Substitutions in a minibinder against an HTH cro/C1-type domain-containing protein

The target is an HTH cro/C1-type domain-containing protein.

Target sequence: MAIKTERWDAAEFLNDEEDIRLYLEAAFEDGEPAIIRAALNDVARARGMTALAKETGLSREALYKALGENGNPTLDTLVKLTRALGVRLSIAA

Starting binder sequence: STLVLILDMDDDGNWILTVIDLDTGETIVDISGSRAAVKREMFKVLLAELRKGNDIVYYVLNRLKA

Structure prediction before any mutation:
């Protein structure tokens, strides 16, 4: 067994858009706001903050603040961000 | 709890996820399937541990990096 142990880093598993969708789906299913924000932050880091800011029309500073440890993204920010990431928010029964 | 996550692939290209709790020695997840199904379960495990405030200290990558 080739063993290389490290603390996990979600970015290592976010290699394409399907990975991003699966990760975010799990985070929103959990439902805790801090978990959702942490997952969005991981995805944003993996995609690239500069590229994501360009795609959303938000400043890099706004993204860092919204997704940071004490962030509280607005609904508008959340919708723009998820669309740029290739996912859509929906309500499951 | 400290978990070890092992990702592997069998000869047919199925993904395998094994999650072992190092404190008890128990295998708490042992699944195989498509890339999507296995990764979905892995993400669920990781986020559940994050929510509990637990550290997932170690992660073992096997054949998926070879």
């Amino acid at each position: 067994m080739a063993i290389k142990t490290e603390r996990w880093d979600a970015a290592e598993f976010l290699n394409d858009e399907e990975d991003i969708r699966l990760y975010l789906e799990a985070a929103f299913e959990d439902g805790e706001p801090a978990i959702i924000r942490a997952a969005l932050n991981d995805v944003a880091r993996a995609r690239g903050m500069t590229a994501l800011a360009k795609e959303t029309g938000l400043s890099r500073e706004a993204l860092y603040k919204a997704l940071g440890e004490n962030g509280n993204p607005t609904l508008d920010t959340l919708v723009k961000l998820t669309r740029a990431l290739g996912v859509r928010l929906s309500i499951a029964a | 709890s400290t978990l070890v996550l092992i990702l592997d692939m069998d000869d047919d290209g199925n993904w395998i996820l094994t999650v072992i709790d190092l404190d008890t020695g128990e295998t708490i997840v042992d699944i195989s399937g498509s890339r999507a199904a296995v990764k979905r379960e892995m993400f669920k495990v990781l986020l559940a541990e994050l929510r509990k405030g637990n550290d997932i200290v170690y992660y073992v990558l096997n054949r998926l990096k070879a």

Every structure and binding outcome described here comes from prediction, and none has been measured.

The first variant makes the substitution I56->D in a loop of the starting binder, which serves as the initial reference. The predicted effect is positive. I56 rests against the target's W8, whereas D56 only grazes the neighboring R7. Around it, the binder's D55 gains a backbone hydrogen bond to target R7, and the binder's V57 now both pairs its backbone with target W8 and packs against it. Since the aspartate itself touches so little, the benefit may come from how these neighbors settle against the target. This variant becomes the reference.

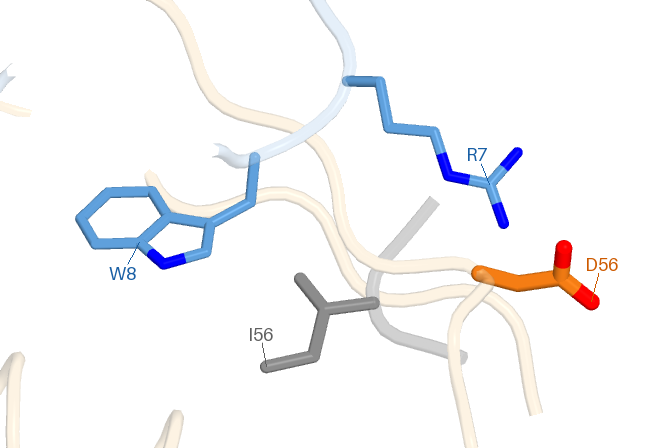
I56->D beside target R7 and W8, with the old side chain in gray, the new one in orange and target residues in blue. The close-ups each come from a single predicted structure, whose polar contacts are dashed; some don't hold up in repeat predictions, and the text doesn't count them.

F43->L, in the binder's helix, has a strongly negative predicted effect. F43 sits against a hydrophobic patch formed by the target's F13, L22 and Y23. Leucine keeps Y23 and reaches target L14 but gives up F13 and L22, and the binder's R35 also loses its salt bridge to target E18. A smaller, branched side chain probably cannot cover the surface that the flat ring spans. The reference keeps F43.

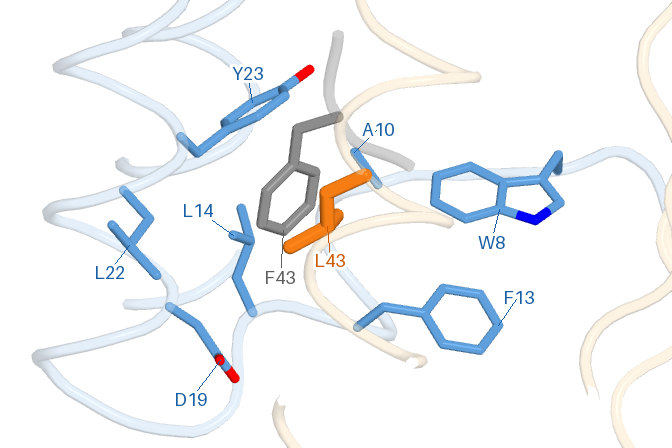
F43->L among target W8, F13, L14, L22 and Y23.

The next variant tries F43->T, and the predicted effect is again strongly negative. Of the target residues around the phenyl ring, threonine touches only Y23. The salt bridge from binder R35 to target E18 goes too, as does the packing of binder R51 against target I35. Short and partly polar, threonine likely leaves much of the hydrophobic patch unfilled, and it is not kept.

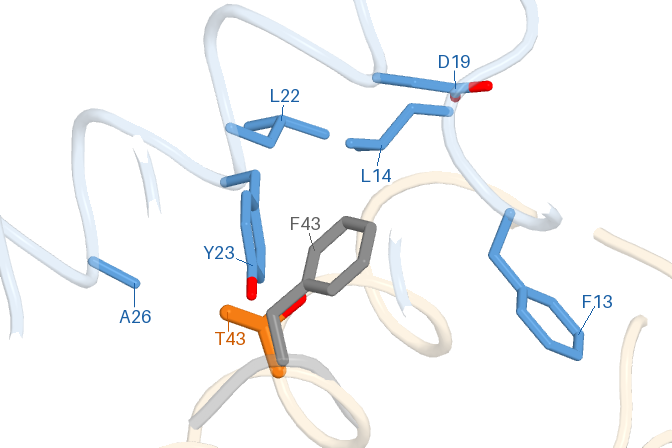
F43->T with target F13, L22 and Y23 nearby.

With F43->M, the predicted effect is also negative by a large margin. Methionine reaches the target's D19, L22 and Y23 but misses F13, and nothing changes elsewhere. Each of these replacements loses the contact with target F13, which suggests that the site needs a broad aromatic ring lying between F13 and Y23. Hydrophobic character alone appears insufficient, and F43 stays.

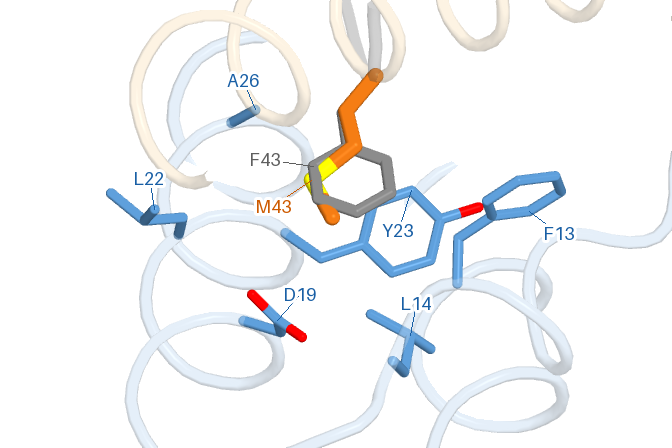
F43->M facing target F13, D19, L22 and Y23.

One turn along the helix, L46->A gives a strongly positive predicted effect. Leucine and alanine both touch the target's W8, but with alanine in place the binder's L5 reaches that tryptophan as well. Binder R51 adds packing against target E32, and binder L61 gains a backbone hydrogen bond with target K4, although binder Y59 loses hydrogen bonds to target E6 and E12. A plausible reading is that leucine crowds the bulky indole ring, while a methyl group leaves it room to settle in. A46 joins D56 in the reference.

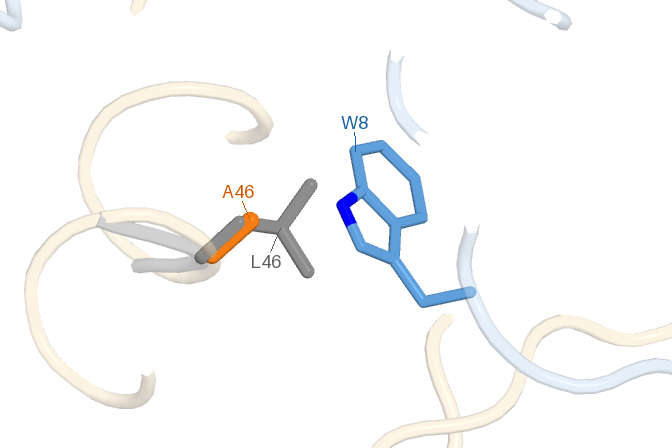
L46->A next to target W8.

L61->V, in the loop after the binder's fourth strand, is predicted to be neutral. Valine makes the same backbone hydrogen bond with target K4 and the same packing against target K4 and E6, while binder Y59 regains a hydrogen bond to E6. The extra length of leucine seems unnecessary for these contacts. The reference does not change.

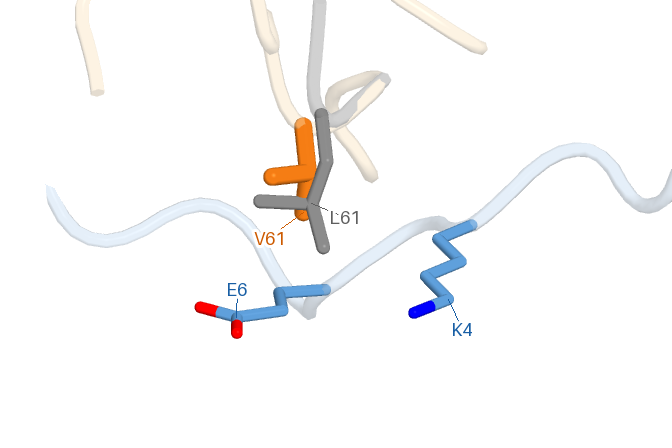
L61->V alongside target K4 and E6.

Back in the helix, L50->V has essentially no predicted effect. Either side chain touches the target's I35, so a smaller aliphatic residue appears adequate. Elsewhere, binder L61 loses its backbone bond to target K4 but meets target F13, and binder V60 picks up target T5. That end of the binder can evidently rearrange in the model without a net cost. The reference retains L50.

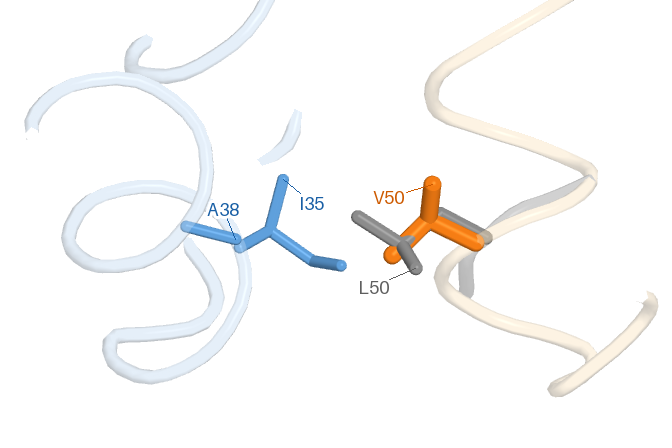
L50->V near target I35 and A38.

For the adjacent helix substitution, R51->I, the predicted effect is negative. Arginine forms salt bridges with the target's D30 and E32 and also lies against its I35. Isoleucine preserves only the I35 contact. The binder's L61 also lets go of target K4, but that happens with L50->V at no cost, so the likelier cause is the loss of a long, positively charged side chain facing an acidic patch. R51 is kept.

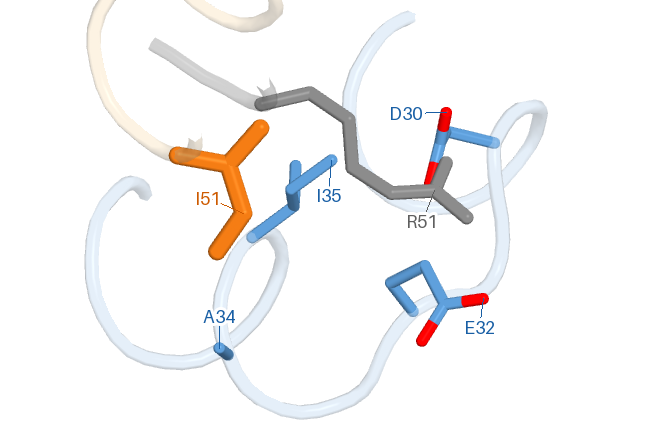
R51->I opposite target D30, E32 and I35.

V57->Y, on the binder's fourth strand, comes out negative in the prediction. Tyrosine keeps both the backbone hydrogen bond and the packing that valine makes with target W8. Farther off, binder R51 stops packing against target E32 and binder L61 parts from target K4, while binder Y59 gains hydrogen bonds. The local contacts do not explain the decline, though a large ring may be harder to fit beside the tryptophan. The variant is set aside.

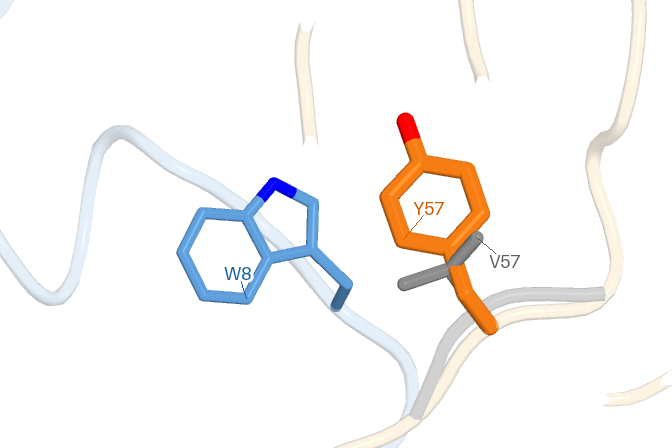
V57->Y beside target W8.

On the same strand, Y59->R leaves the prediction about level. Tyrosine lies across the target's E6, R7, W8 and F13. Arginine keeps the F13 contact and the backbone bond to E6, and exchanges the remaining packing for salt bridges with target E6 and E12. Binder F43 also loses a contact with target W8. Charge pairing may roughly repay the lost packing, and the reference keeps Y59.

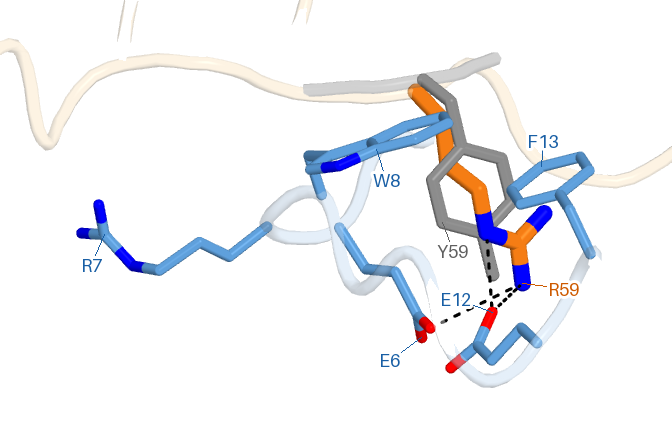
Y59->R among target E6, R7, W8, E12 and F13.

The next variant combines L7->Q in the binder's first strand with R35->H in its helix. Together their predicted effect is neutral. Q7 only brushes target F13, which L7 packs against, and H35 makes no stable contact where R35 forms salt bridges with target D16, E18 and D19. Meanwhile, binder K39 gains packing against F13, and the binder's D56 and K65 form salt bridges with target R7 and E6, respectively. These gains may offset the losses, but the effects of the two substitutions cannot be separated. Neither is carried forward.

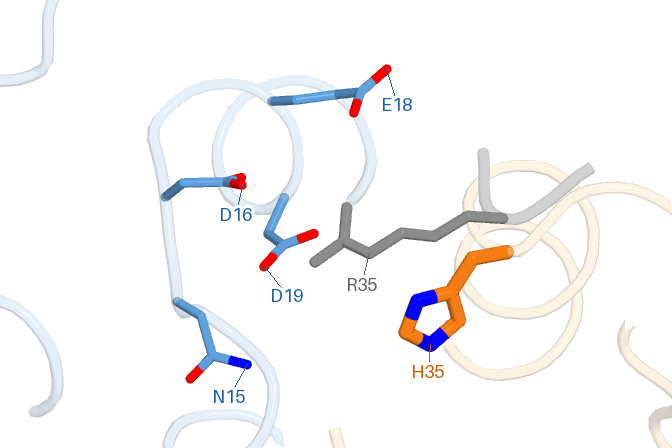
R35->H near target N15, D16, E18 and D19.

R35->F, made alone, has a large negative predicted effect. The salt bridges to target D16, E18 and D19 disappear, and phenylalanine finds no lasting contact in their place. Binder L7 also loses target F13, and binder L61 loses target K4. The histidine variant gives up the same bridges and holds level, so their loss is unlikely to be the whole explanation. Here no new salt bridges compensate, and a hydrophobic ring is probably a poorer neighbor for the acidic cluster than polar histidine. R35 remains.

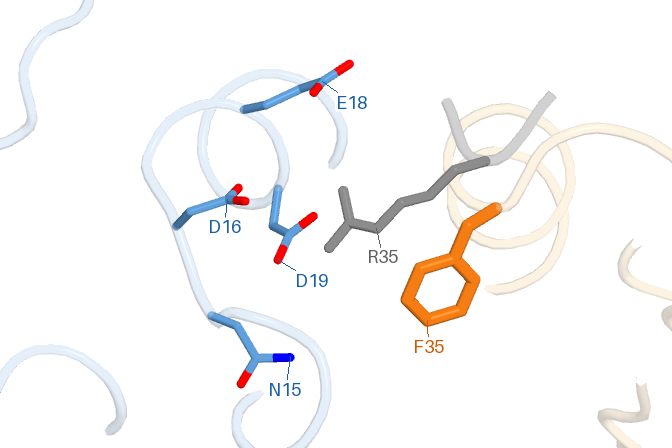
R35->F with target N15, D16, E18 and D19.

The prediction for Y59->H shows no appreciable change. Histidine maintains the backbone bond to target E6, still lies against E6, W8 and F13, and adds a hydrogen bond to target E12, while the packing against target R7 drops out. The smaller polar ring appears to do much the same job as tyrosine. The reference stays as it is.

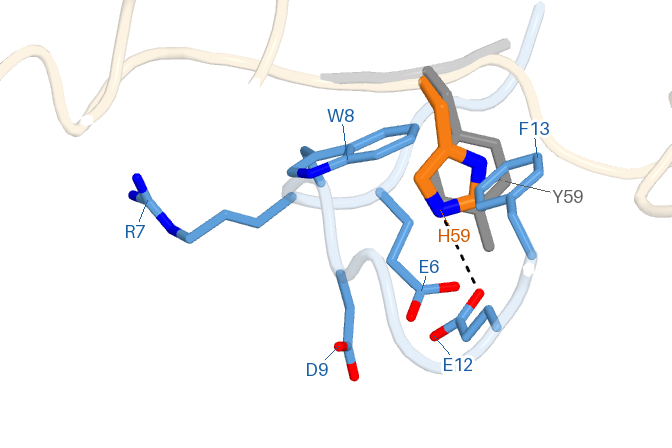
Y59->H against target E6, W8, E12 and F13.

Pairing L61->V with K65->N, both in the binder's C-terminal loop, gives a positive predicted effect. V61 reproduces the contacts of leucine with target K4 and E6. K65 has no stable partner on the target, whereas N65 settles against F13. Elsewhere, binder F43 loses its contact with target W8. Because L61->V alone is neutral against this same reference, the gain probably comes from N65, by itself or together with valine. A short, uncharged side chain may let the tail lie closer to the target. Both substitutions enter the reference.

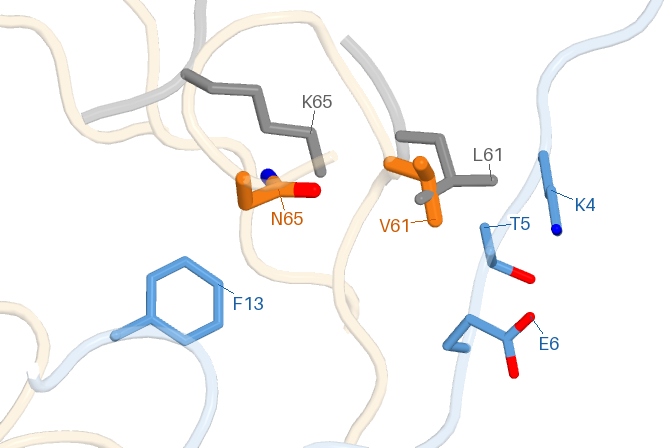
L61->V and K65->N with target K4, T5, E6 and F13.

K44->R, in the helix, is neutral in the prediction. Lysine makes only glancing contact with the target's A26 and E29, and arginine just skims A26. The swap preserves the charge at what looks like the edge of the interface, which may be why so little changes. K44 is retained.

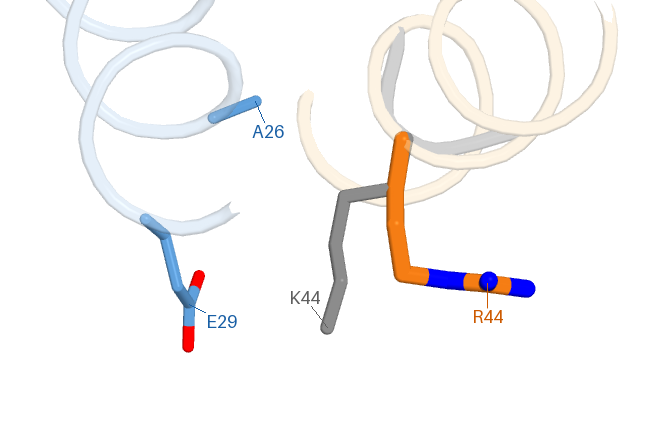
K44->R near target A26 and E29.

With Y59->D, the predicted effect is negative. The backbone bond to target E6 and the contact with target F13 survive, but the packing across E6, R7 and W8 is lost, and the new carboxylate sits close to the target's acidic E6 and E12. Binder N65 gains a backbone hydrogen bond to target N15 without making up the difference. Arginine at this position sheds similar packing and stays level, so charge is the likely distinction, with repulsion in place of attraction. The reference keeps Y59.

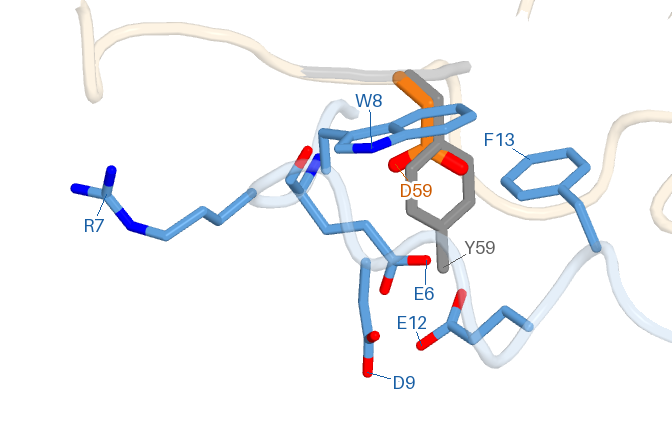
Y59->D among target E6, R7, W8, E12 and F13.

V57->I makes no real difference to the prediction. Isoleucine holds the same backbone bond and packing with target W8. Like valine, it is a beta-branched aliphatic residue well suited to a strand, which may be why it is tolerated where tyrosine is not. V57 stays.

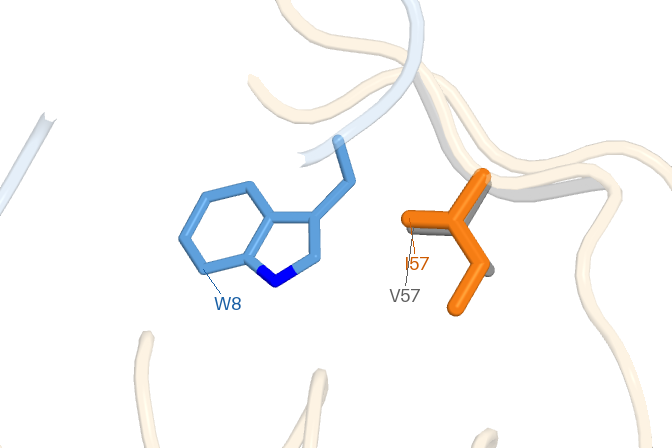
V57->I next to target W8.

Combining the helix substitutions R35->A and R51->N produces a strongly negative predicted effect. A35 has no lasting contact with the target, so the bridges to D16, E18 and D19 are gone. N51 still touches target I35 but no longer pairs with D30 or E32. Binder K39 also loses its hydrogen bond to the backbone of target F13, while binder F43 regains target W8. Removing positive charge from opposite both acidic patches probably accounts for the drop, though the share of each substitution is unknown. Neither is kept.

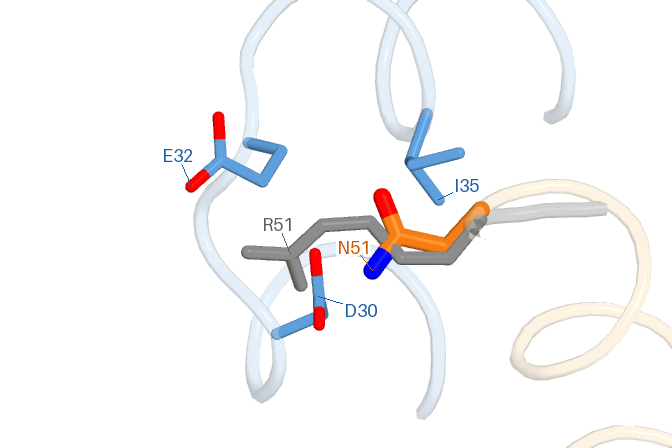
R51->N facing target D30, E32 and I35.

The best design of the series carries I56->D, L46->A, L61->V and K65->N. Relative to the starting binder, the predicted effect is strongly positive, and the interface is modelled with confidence.

Final binder sequence: STLVLILDMDDDGNWILTVIDLDTGETIVDISGSRAAVKREMFKVALAELRKGNDDVYYVVNRLNA

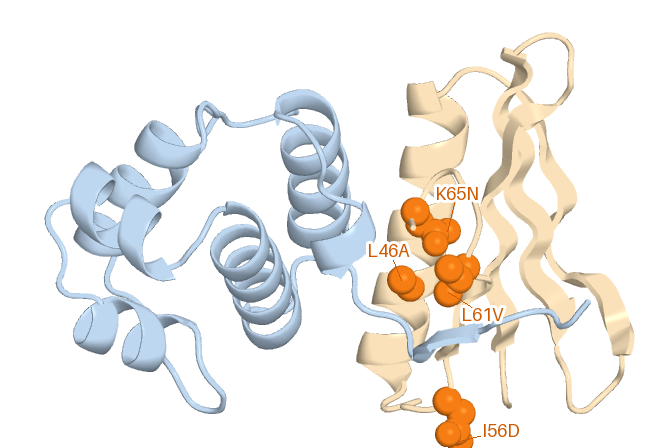
The whole final complex, with the target in pale blue, the binder in pale orange and the side chains that differ from the start as orange spheres.

Against this target, the predictions favor a binder helix with a hydrophobic center and positive charge on either side. In the center, binder position 43 favors phenylalanine against target F13, L14, L22 and Y23, and position 46 favors a small alanine beside target W8. The binder's M42 and L47 extend this surface, along with leucine or valine at 50. On the flanks, binder R51 pairs with target D30 and E32, and binder R35 with target D16, E18 and D19. Arginine is the safest choice at both, although histidine at 35 is tolerated in combination with Q7.

The predictions also favor a binder strand and tail whose backbone pairs with target K4, E6 and W8. This segment of the binder does best with aspartate rather than isoleucine at 56, valine or isoleucine at 57, tyrosine, histidine or arginine at 59, and asparagine at 65 together with valine at 61. The binder choices predicted to be worth avoiding are a smaller, nonaromatic residue at 43, the bulk of leucine at 46 or tyrosine at 57, a negative charge at 59, and hydrophobic replacements for the arginines that face the target's acidic patches.